# Side-chain swaps in a nanobody against a Burkholderia DUF3455 protein

The target was a DUF3455 domain-containing protein from Burkholderia, possibly a single domain of it.

Target sequence: HDATVPDSLRGAHAEAWQETLMAVGDQVYRCRRVPAQAADTPGASAGDTLRWLPYGPEATLVDARGRSVGALTPGRYFLAHDGSFAVGKTEAATIVDASALPWVRYTIAASTRARGGRDGRMTRVSTVIRINTRGGLPASDSCRLEGTQLYVPYFATYLVYRPAAAAR

The binder was a 118-residue nanobody, starting as: QVQLQESGGGLVQPGGSLRLSCAASGFTLDDGWMSWVRQAPGEGREWVSSINLESGSTYYADSVKGRFTIARDNVKNTLYLLMDSLKSDDTAVYYCARIDKDTESPSWGQGTQVTVSS

Predicted starting complex, target first:
């Protein structure tokens, strides 16, 4: 599992691979007005530049047997059907294939237990690494109607880690 | 300043129904994500349900799927959790939360107690 992770995405901490999940869904973009700051022709109004800005992923998380086990939502929430969840923070990113979303290391800022206080899929998750991304980039940077959303299909592999079992 | 206030909790018999409300101020319910999370006595927080406020897509934990419905009312700026077929295991304090894509910690309400007496 770790052999496919670029050095730039590996953490300094000892972490043990727990599970590989696939995400199937969409990278969501929102059409936003972006000010032009370059000195271009005045007739090309700076306030008329409308671009797809990333909003975040919305995807089903699927285990190695193809079962839906949770969801990934904007804000880097890894939600498990068992009620546990983890909240990620982007730590590092690298472009591996320019035609697809970058590969990313997420440090987990919060993780919780499942129903009844039991250990769940996301309990004590410390790091998640997105790899093998496909799709997720819009065909064009520009958009026509401010406030609209674009759903761009993507899929990726998410490597889930917990702190290594302590040498106790 | 984001403020969330839950209400609608109470005591109910097993099999009963409740509607929780989460009144929002400091932002509008037109984009972003909101969730319901619950905490039973002596336990950590458990995710219950989420909604994408833009698309309307909804998500549920297995323990509530088919029994609970997340919904919103943009006119009242209020998020709801409609709870049917309540079980004693649903006894908890229920919190609504706003997930901000700009990576701040979720904004939480103060919670509303739901008690399902067996």
């Amino acid at each position: 599992h770790d052999a496919t992770v670029p050095d730039s995405l590996r953490g300094a901490h000892a972490e043990a691979w727990q599970e590989t999940l696939m995400a199937v869904g969409d990278q969501v973009y929102r059409c936003r007005r972006v000010p032009a700051q370059a000195a271009d022709t005045p007739g090309a109004s700076a306030g008329d530049t409308l671009r797809w800005l990333p909003y975040g992923p919305e995807a089903t998380l699927v285990d190695a047997r193809g079962r839906s086990v949770g969801a990934l939502t904007p804000g880097r929430y890894f939600l498990a059907h068992d009620g546990s969840f983890a909240v990620g923070k982007t730590e590092a990113a690298t472009i591996v294939d320019a035609s697809a979303l970058p590969w990313v290391r997420y440090t987990i800022a919060a993780s919780t237990r499942a129903r009844g206080g039991r250990d769940g899929r996301m309990t004590r998750v410390s790091t998640v690494i997105r790899i093998n991304t496909r799709g997720g980039l819009p065909a064009s940077d520009s958009c026509r109607l401010e406030g609209t959303q674009l759903y761009v299909p993507y899929f990726a592999t998410y490597l889930v880690y917990r702190p290594a079992a302590a040498a106790r | 300043q984001v403020q969330l206030q839950e209400s609608g909790g109470g005591l109910v018999q097993p099999g009963g129904s409740l509607r929780l409300s989460c009144a929002a101020s400091g932002f509008t319910l037109d984009d972003g994500w909101m969730s319901w999370v619950r905490q039973a006595p002596g336990e950590g927080r458990e995710w219950v349900s989420s909604i994408n406020l833009e698309s309307g897509s909804t998500y549920y934990a297995d323990s509530v799927k088919g029994r609970f419905t997340i919904a919103r009312d943009n006119v009242k700026n209020t998020l709801y959790l409609l709870m049917d077929s309540l079980k004693s295991d649903d006894t908890a304090v229920y919190y609504c939360a706003r997930i901000d894509k700009d990576t701040e910690s979720p904004s939480w309400g103060q919670g509303t107690q739901v008690t399902v007496s067996s």

All structures and outcomes here came from computation, and none was measured at the bench. Numbering runs sequentially along each chain, not by an antibody scheme.

The site spanned β-strands and neighboring loops. It offered aromatic and aliphatic surface (Y55, P74, Y77, L79, F85), the acidic E58 and several arginines (R30, R32, R76, R115). The nanobody engaged it through all three CDR loops and through its framework, where W47 lay against target L79 and F85, and D89 paired with target R115.

Each variant was built on the incumbent, the best design so far, and replaced it only by outperforming it.

## Variant 1: D31Q+W33H+E54H

D31Q+W33H+E54H came out behind the start in the prediction. Binder D31 (CDR1) and E54 (CDR2) had formed salt bridges with target R30, while W33 (CDR1) had covered target E58, T73 and P74. The variant could not be placed reliably. Losing the acids or shrinking the ring may have hurt.

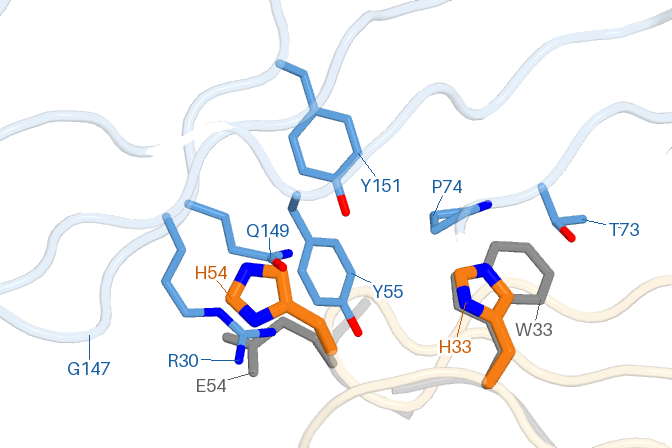
W33H+E54H is laid onto the earlier pose near target R30, T73 and P74, with old side chains gray, new ones orange and target residues blue. Each close-up shows one of several predicted models, with close polar atoms joined by dashes; the text counts only contacts that most of the models share.

## Variant 2: G32L+N52D+Y59F

G32L+N52D+Y59F underperformed in silico. In CDR1, G32 had made a backbone hydrogen bond to target Y55. In CDR2, Y59 had hydrogen-bonded to target E58, which binder N52 grazed. No dependable pose emerged, but phenylalanine lacks the bonding hydroxyl, aspartate might repel E58, and leucine adds bulk.

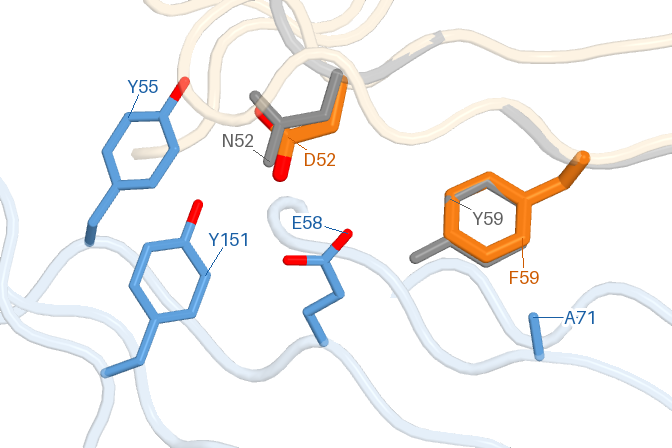
Y59F+N52D is overlaid on the earlier pose beside target Y55, E58 and A71.

## Variant 3: D100P

With D100P, the modelled interaction got weaker. This CDR3 aspartate had only brushed target G75, and the variant's placement was uncertain, so contacts did not explain the loss.

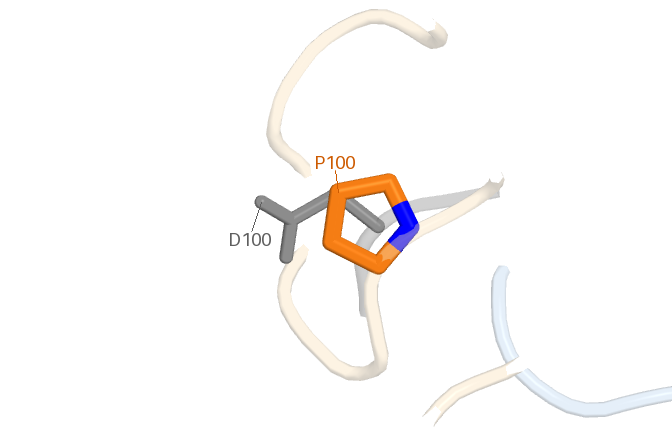
D100P is shown on the earlier pose, with no target residue near enough to draw.

## Variant 4: W33L

W33L came out behind in the prediction. Tryptophan had spread across target E58, T73 and P74, and the leucine variant found no convincing pose. In this background, the smaller side chain probably left that patch poorly covered.

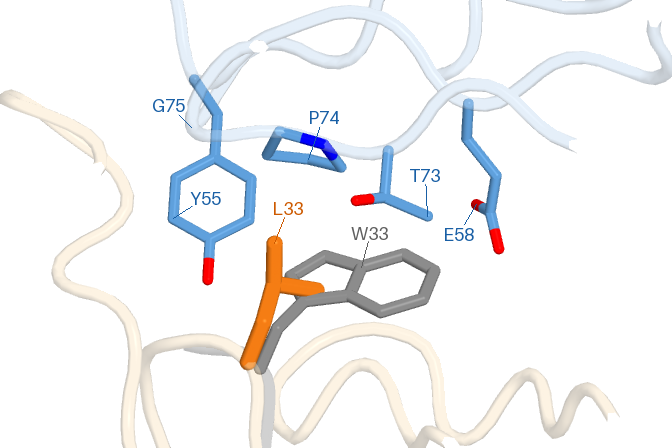
W33L is laid onto the earlier pose near target E58, T73 and P74.

## Variant 5: D31V+W33Q+E54Q

The modelled interaction weakened with D31V+W33Q+E54Q. As in variant 1, both acids facing target R30 disappeared along with the tryptophan, and no reliable pose remained. The effects of charge and shape could not be separated.

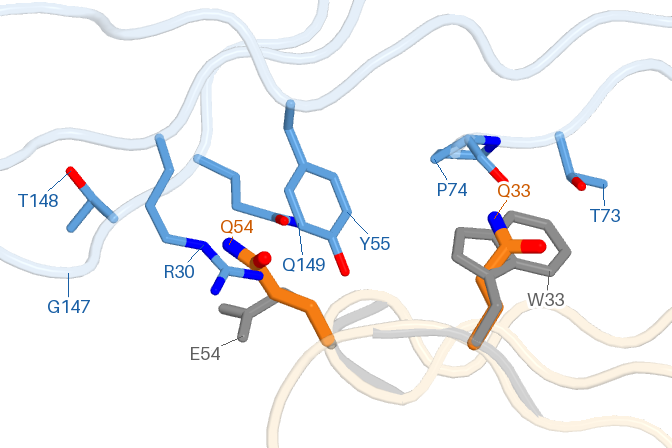
W33Q+E54Q is superimposed on the earlier pose by target R30, P74 and Q149.

## Variant 6: W33L+T103L

W33L+T103L underperformed the incumbent in silico. Binder T103, in CDR3, had only skimmed target R76. Leucine there apparently could not offset losing the ring over target T73 and P74, and the pose was doubtful.

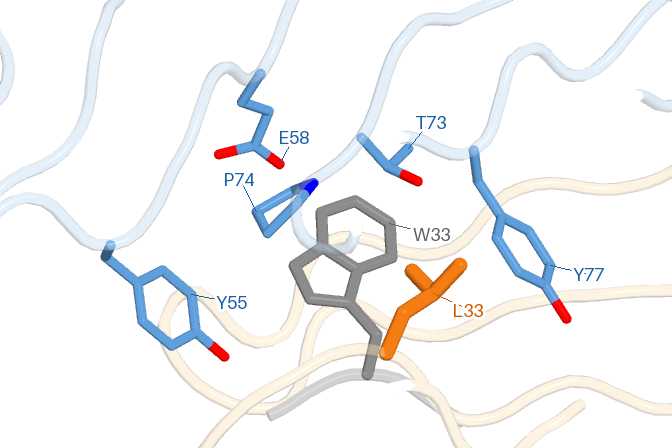
W33L appears with target T73, P74 and Y77.

## Variant 7: W33F

W33F fell behind in the prediction. Phenylalanine kept an aromatic ring but gave no trustworthy pose, suggesting that the starting fit against target E58, T73 and P74 depended on tryptophan's size or shape.

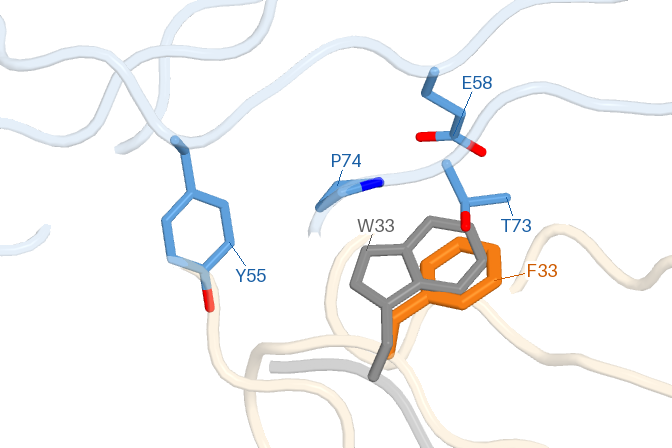
W33F is drawn with target E58, T73 and P74.

## Variant 8: S55K+Y59A

S55K+Y59A made the modelled interaction weaker. In CDR2, S55 had lightly touched target E58, Q149 and Y151, while Y59 had bonded to E58 and rested on target A71. Alanine offers neither ring nor hydroxyl, though with the pose unresolved, lysine may have shared the blame.

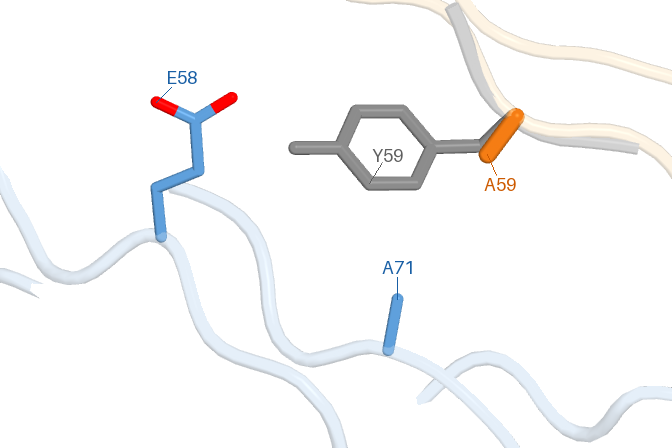
Y59A is placed on the earlier pose next to target E58 and A71.

## Variant 9: K101S

K101S came out ahead in the prediction and became the incumbent. The CDR3 lysine had leaned on target Y55 while holding a positive charge near target R32. Serine kept the Y55 contact, so the gain likely came from relieving repulsion.

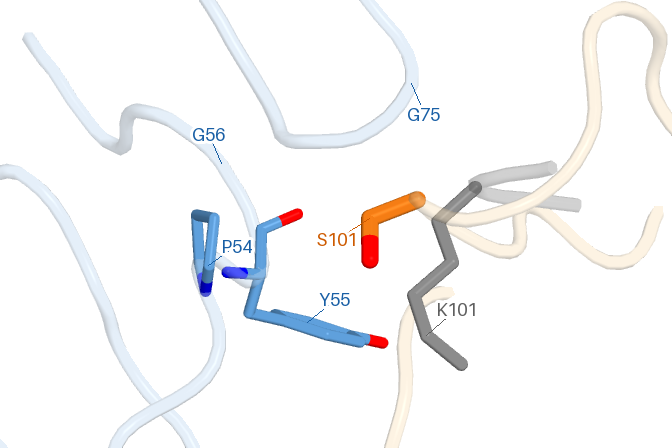
K101S is shown near target P54, Y55 and G56.

## Variant 10: T103D+P106L

T103D+P106L outperformed the incumbent in silico, and both CDR3 swaps were kept. D103 had no stable partner, and L106 lay against target Y77 as proline had. Elsewhere, binder D102 gained a backbone hydrogen bond to target R32 and binder E104 a salt bridge with target R76, while binder D31 stopped packing against R30. The benefit may have been indirect, through a resettled loop.

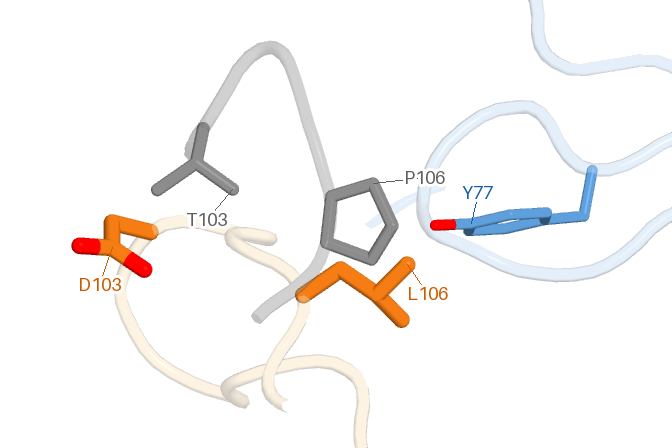
P106L+T103D is drawn with target Y77.

## Variant 11: D31G

D31G weakened the modelled interaction. Glycine gave up the salt bridge with target R30, and backbone hydrogen bonds from binder R45 and D102 to target T112 and R32 also went. Gains such as a bond from binder S101 to the target Y55 backbone apparently did not compensate.

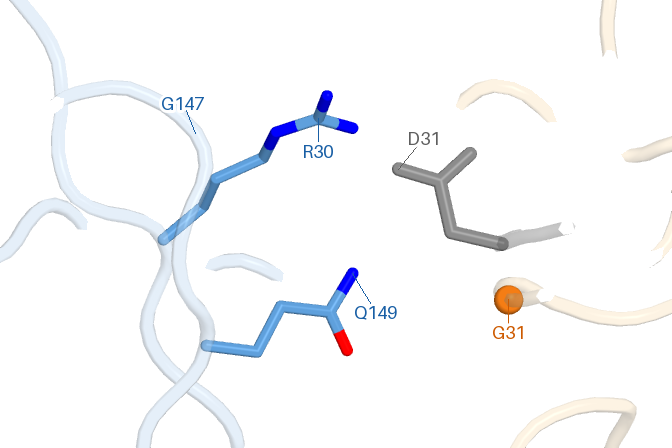
D31G appears beside target R30, G147 and Q149.

## Variant 12: S55F

S55F came out far behind in the prediction. Serine had sat just within reach of target E58, and the variant had no credible pose. A bulky ring probably did not fit this arrangement of the interface.

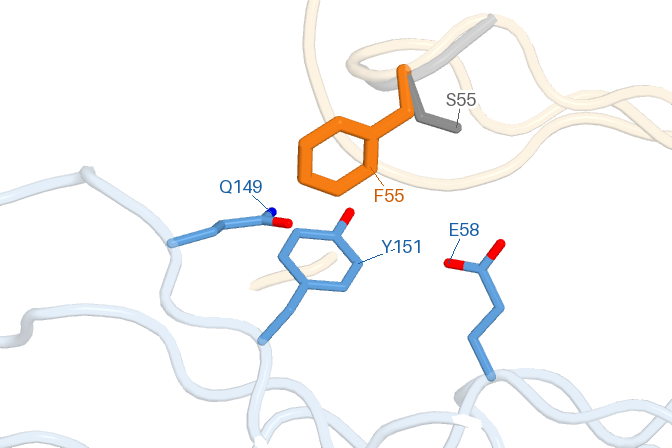
S55F is laid onto the earlier pose near target E58, Q149 and Y151.

## Variant 13: W33L+S55F+S105D

With W33L+S55F+S105D, the modelled interaction got stronger, and all three swaps were carried forward. The pose shifted. Binder L33 now met target Y77, while binder F55 nestled against target V28, Y55, Q149 and P74, the last formerly covered by tryptophan. Position 105, in CDR3, had no lasting contact before or after. Binder D31 lost its salt bridge to R30, and framework R45 traded a backbone bond to target T112 for one to R113.

W33L and S55F had each underperformed alone. Plausibly, the smaller leucine allowed a pose in which phenylalanine could bury its ring, though a role for S105D was not excluded.

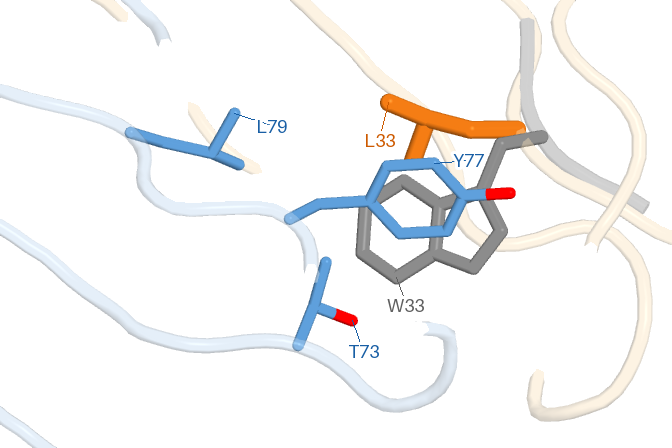
W33L is shown near target T73, Y77 and L79, with the old binder laid onto the new pose.

## Variant 14: L33W

The reversal L33W underperformed by a wide margin in silico. Leucine had rested on target Y77, and restoring tryptophan left no reliable placement. This isolated the value of L33 in the new background and suggested that binder W33 and F55 were incompatible.

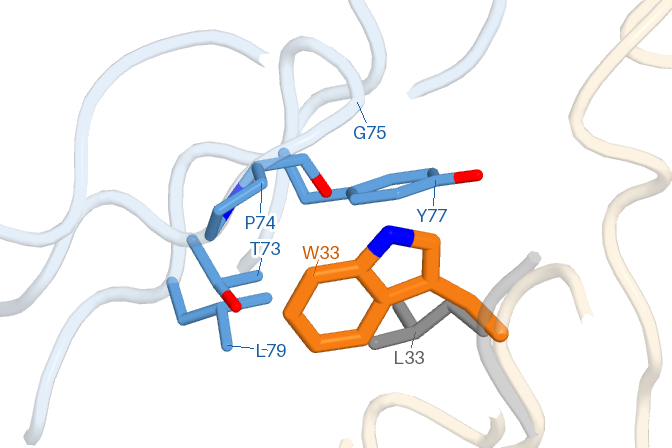
L33W is overlaid on the earlier pose among target T73, P74, Y77 and L79.

## Variant 15: N52L+I99M

N52L+I99M came out behind in the prediction. Binder N52 had hydrogen-bonded to target T73 and the P74 backbone, whereas leucine merely pressed against P74. In CDR3, methionine kept isoleucine's packing with target Y77 but lost the backbone bond to it and the contact with target V87. Either loss could have outweighed gains elsewhere, including a bond from binder S57 to target E58.

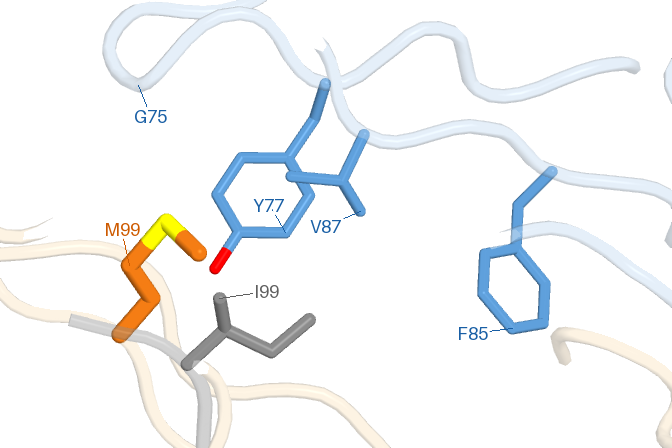
I99M is drawn with target Y77, F85 and V87.

## Variant 16: D100P+D102L+L106I

D100P+D102L+L106I outperformed the incumbent in silico and replaced it. These CDR3 positions kept their contacts: 100 its backbone hydrogen bond to target Y77, and 102 and 106 their glancing approaches to target R76 and A110. Contacts therefore did not explain the gain. Proline, unfavorable in the starting design, may have suited the loop in the shifted pose, but no swap was isolated.

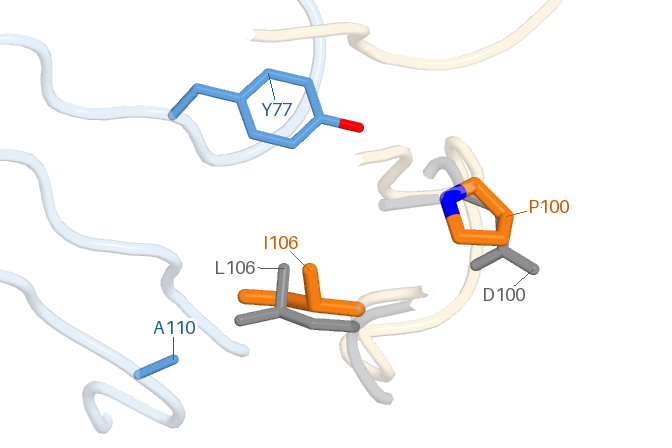
D100P+L106I appears with target Y77 and A110.

## The resulting design

Variant 16 was the overall best, far ahead of the start in the prediction and with a confidently modelled interface. It carried W33L+S55F+D100P+K101S+D102L+T103D+S105D+P106I.

Final sequence: QVQLQESGGGLVQPGGSLRLSCAASGFTLDDGLMSWVRQAPGEGREWVSSINLEFGSTYYADSVKGRFTIARDNVKNTLYLLMDSLKSDDTAVYYCARIPSLDEDISWGQGTQVTVSS

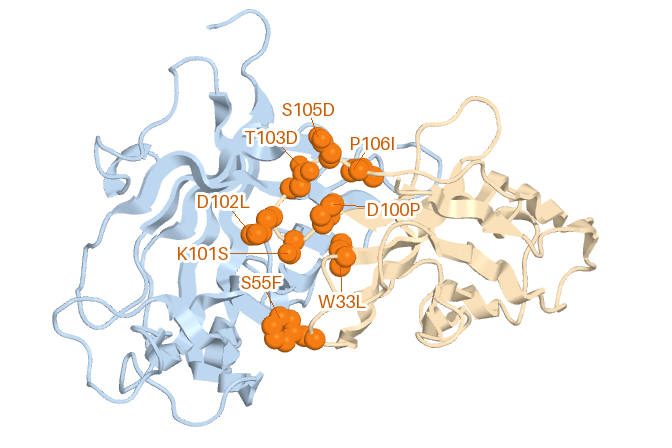
The whole final complex is shown with the target pale blue, the binder pale orange and side chains that differ from the start as orange spheres.

## What this target wanted from a binder

The predictions favored a matched hydrophobic pair: leucine at binder position 33 against target Y77, and phenylalanine at 55 against target V28, Y55 and P74. Around them, the best design kept the N52 amide and Y59 hydroxyl bonded to target T73, and branched I99 on target Y77 and V87. Framework W47, never varied, covered target L79 and F85.

Acids suited the site's basic residues in the model, with binder E54 pairing with target R30 and R32, binder D89 with R115, and binder E104 with K89. Small, neutral serine was favored at binder 101.

The predictions argued against lysine there, against tryptophan at 33 together with phenylalanine at 55, and, less certainly, against removing the hydrogen-bonding groups at 52 and 59.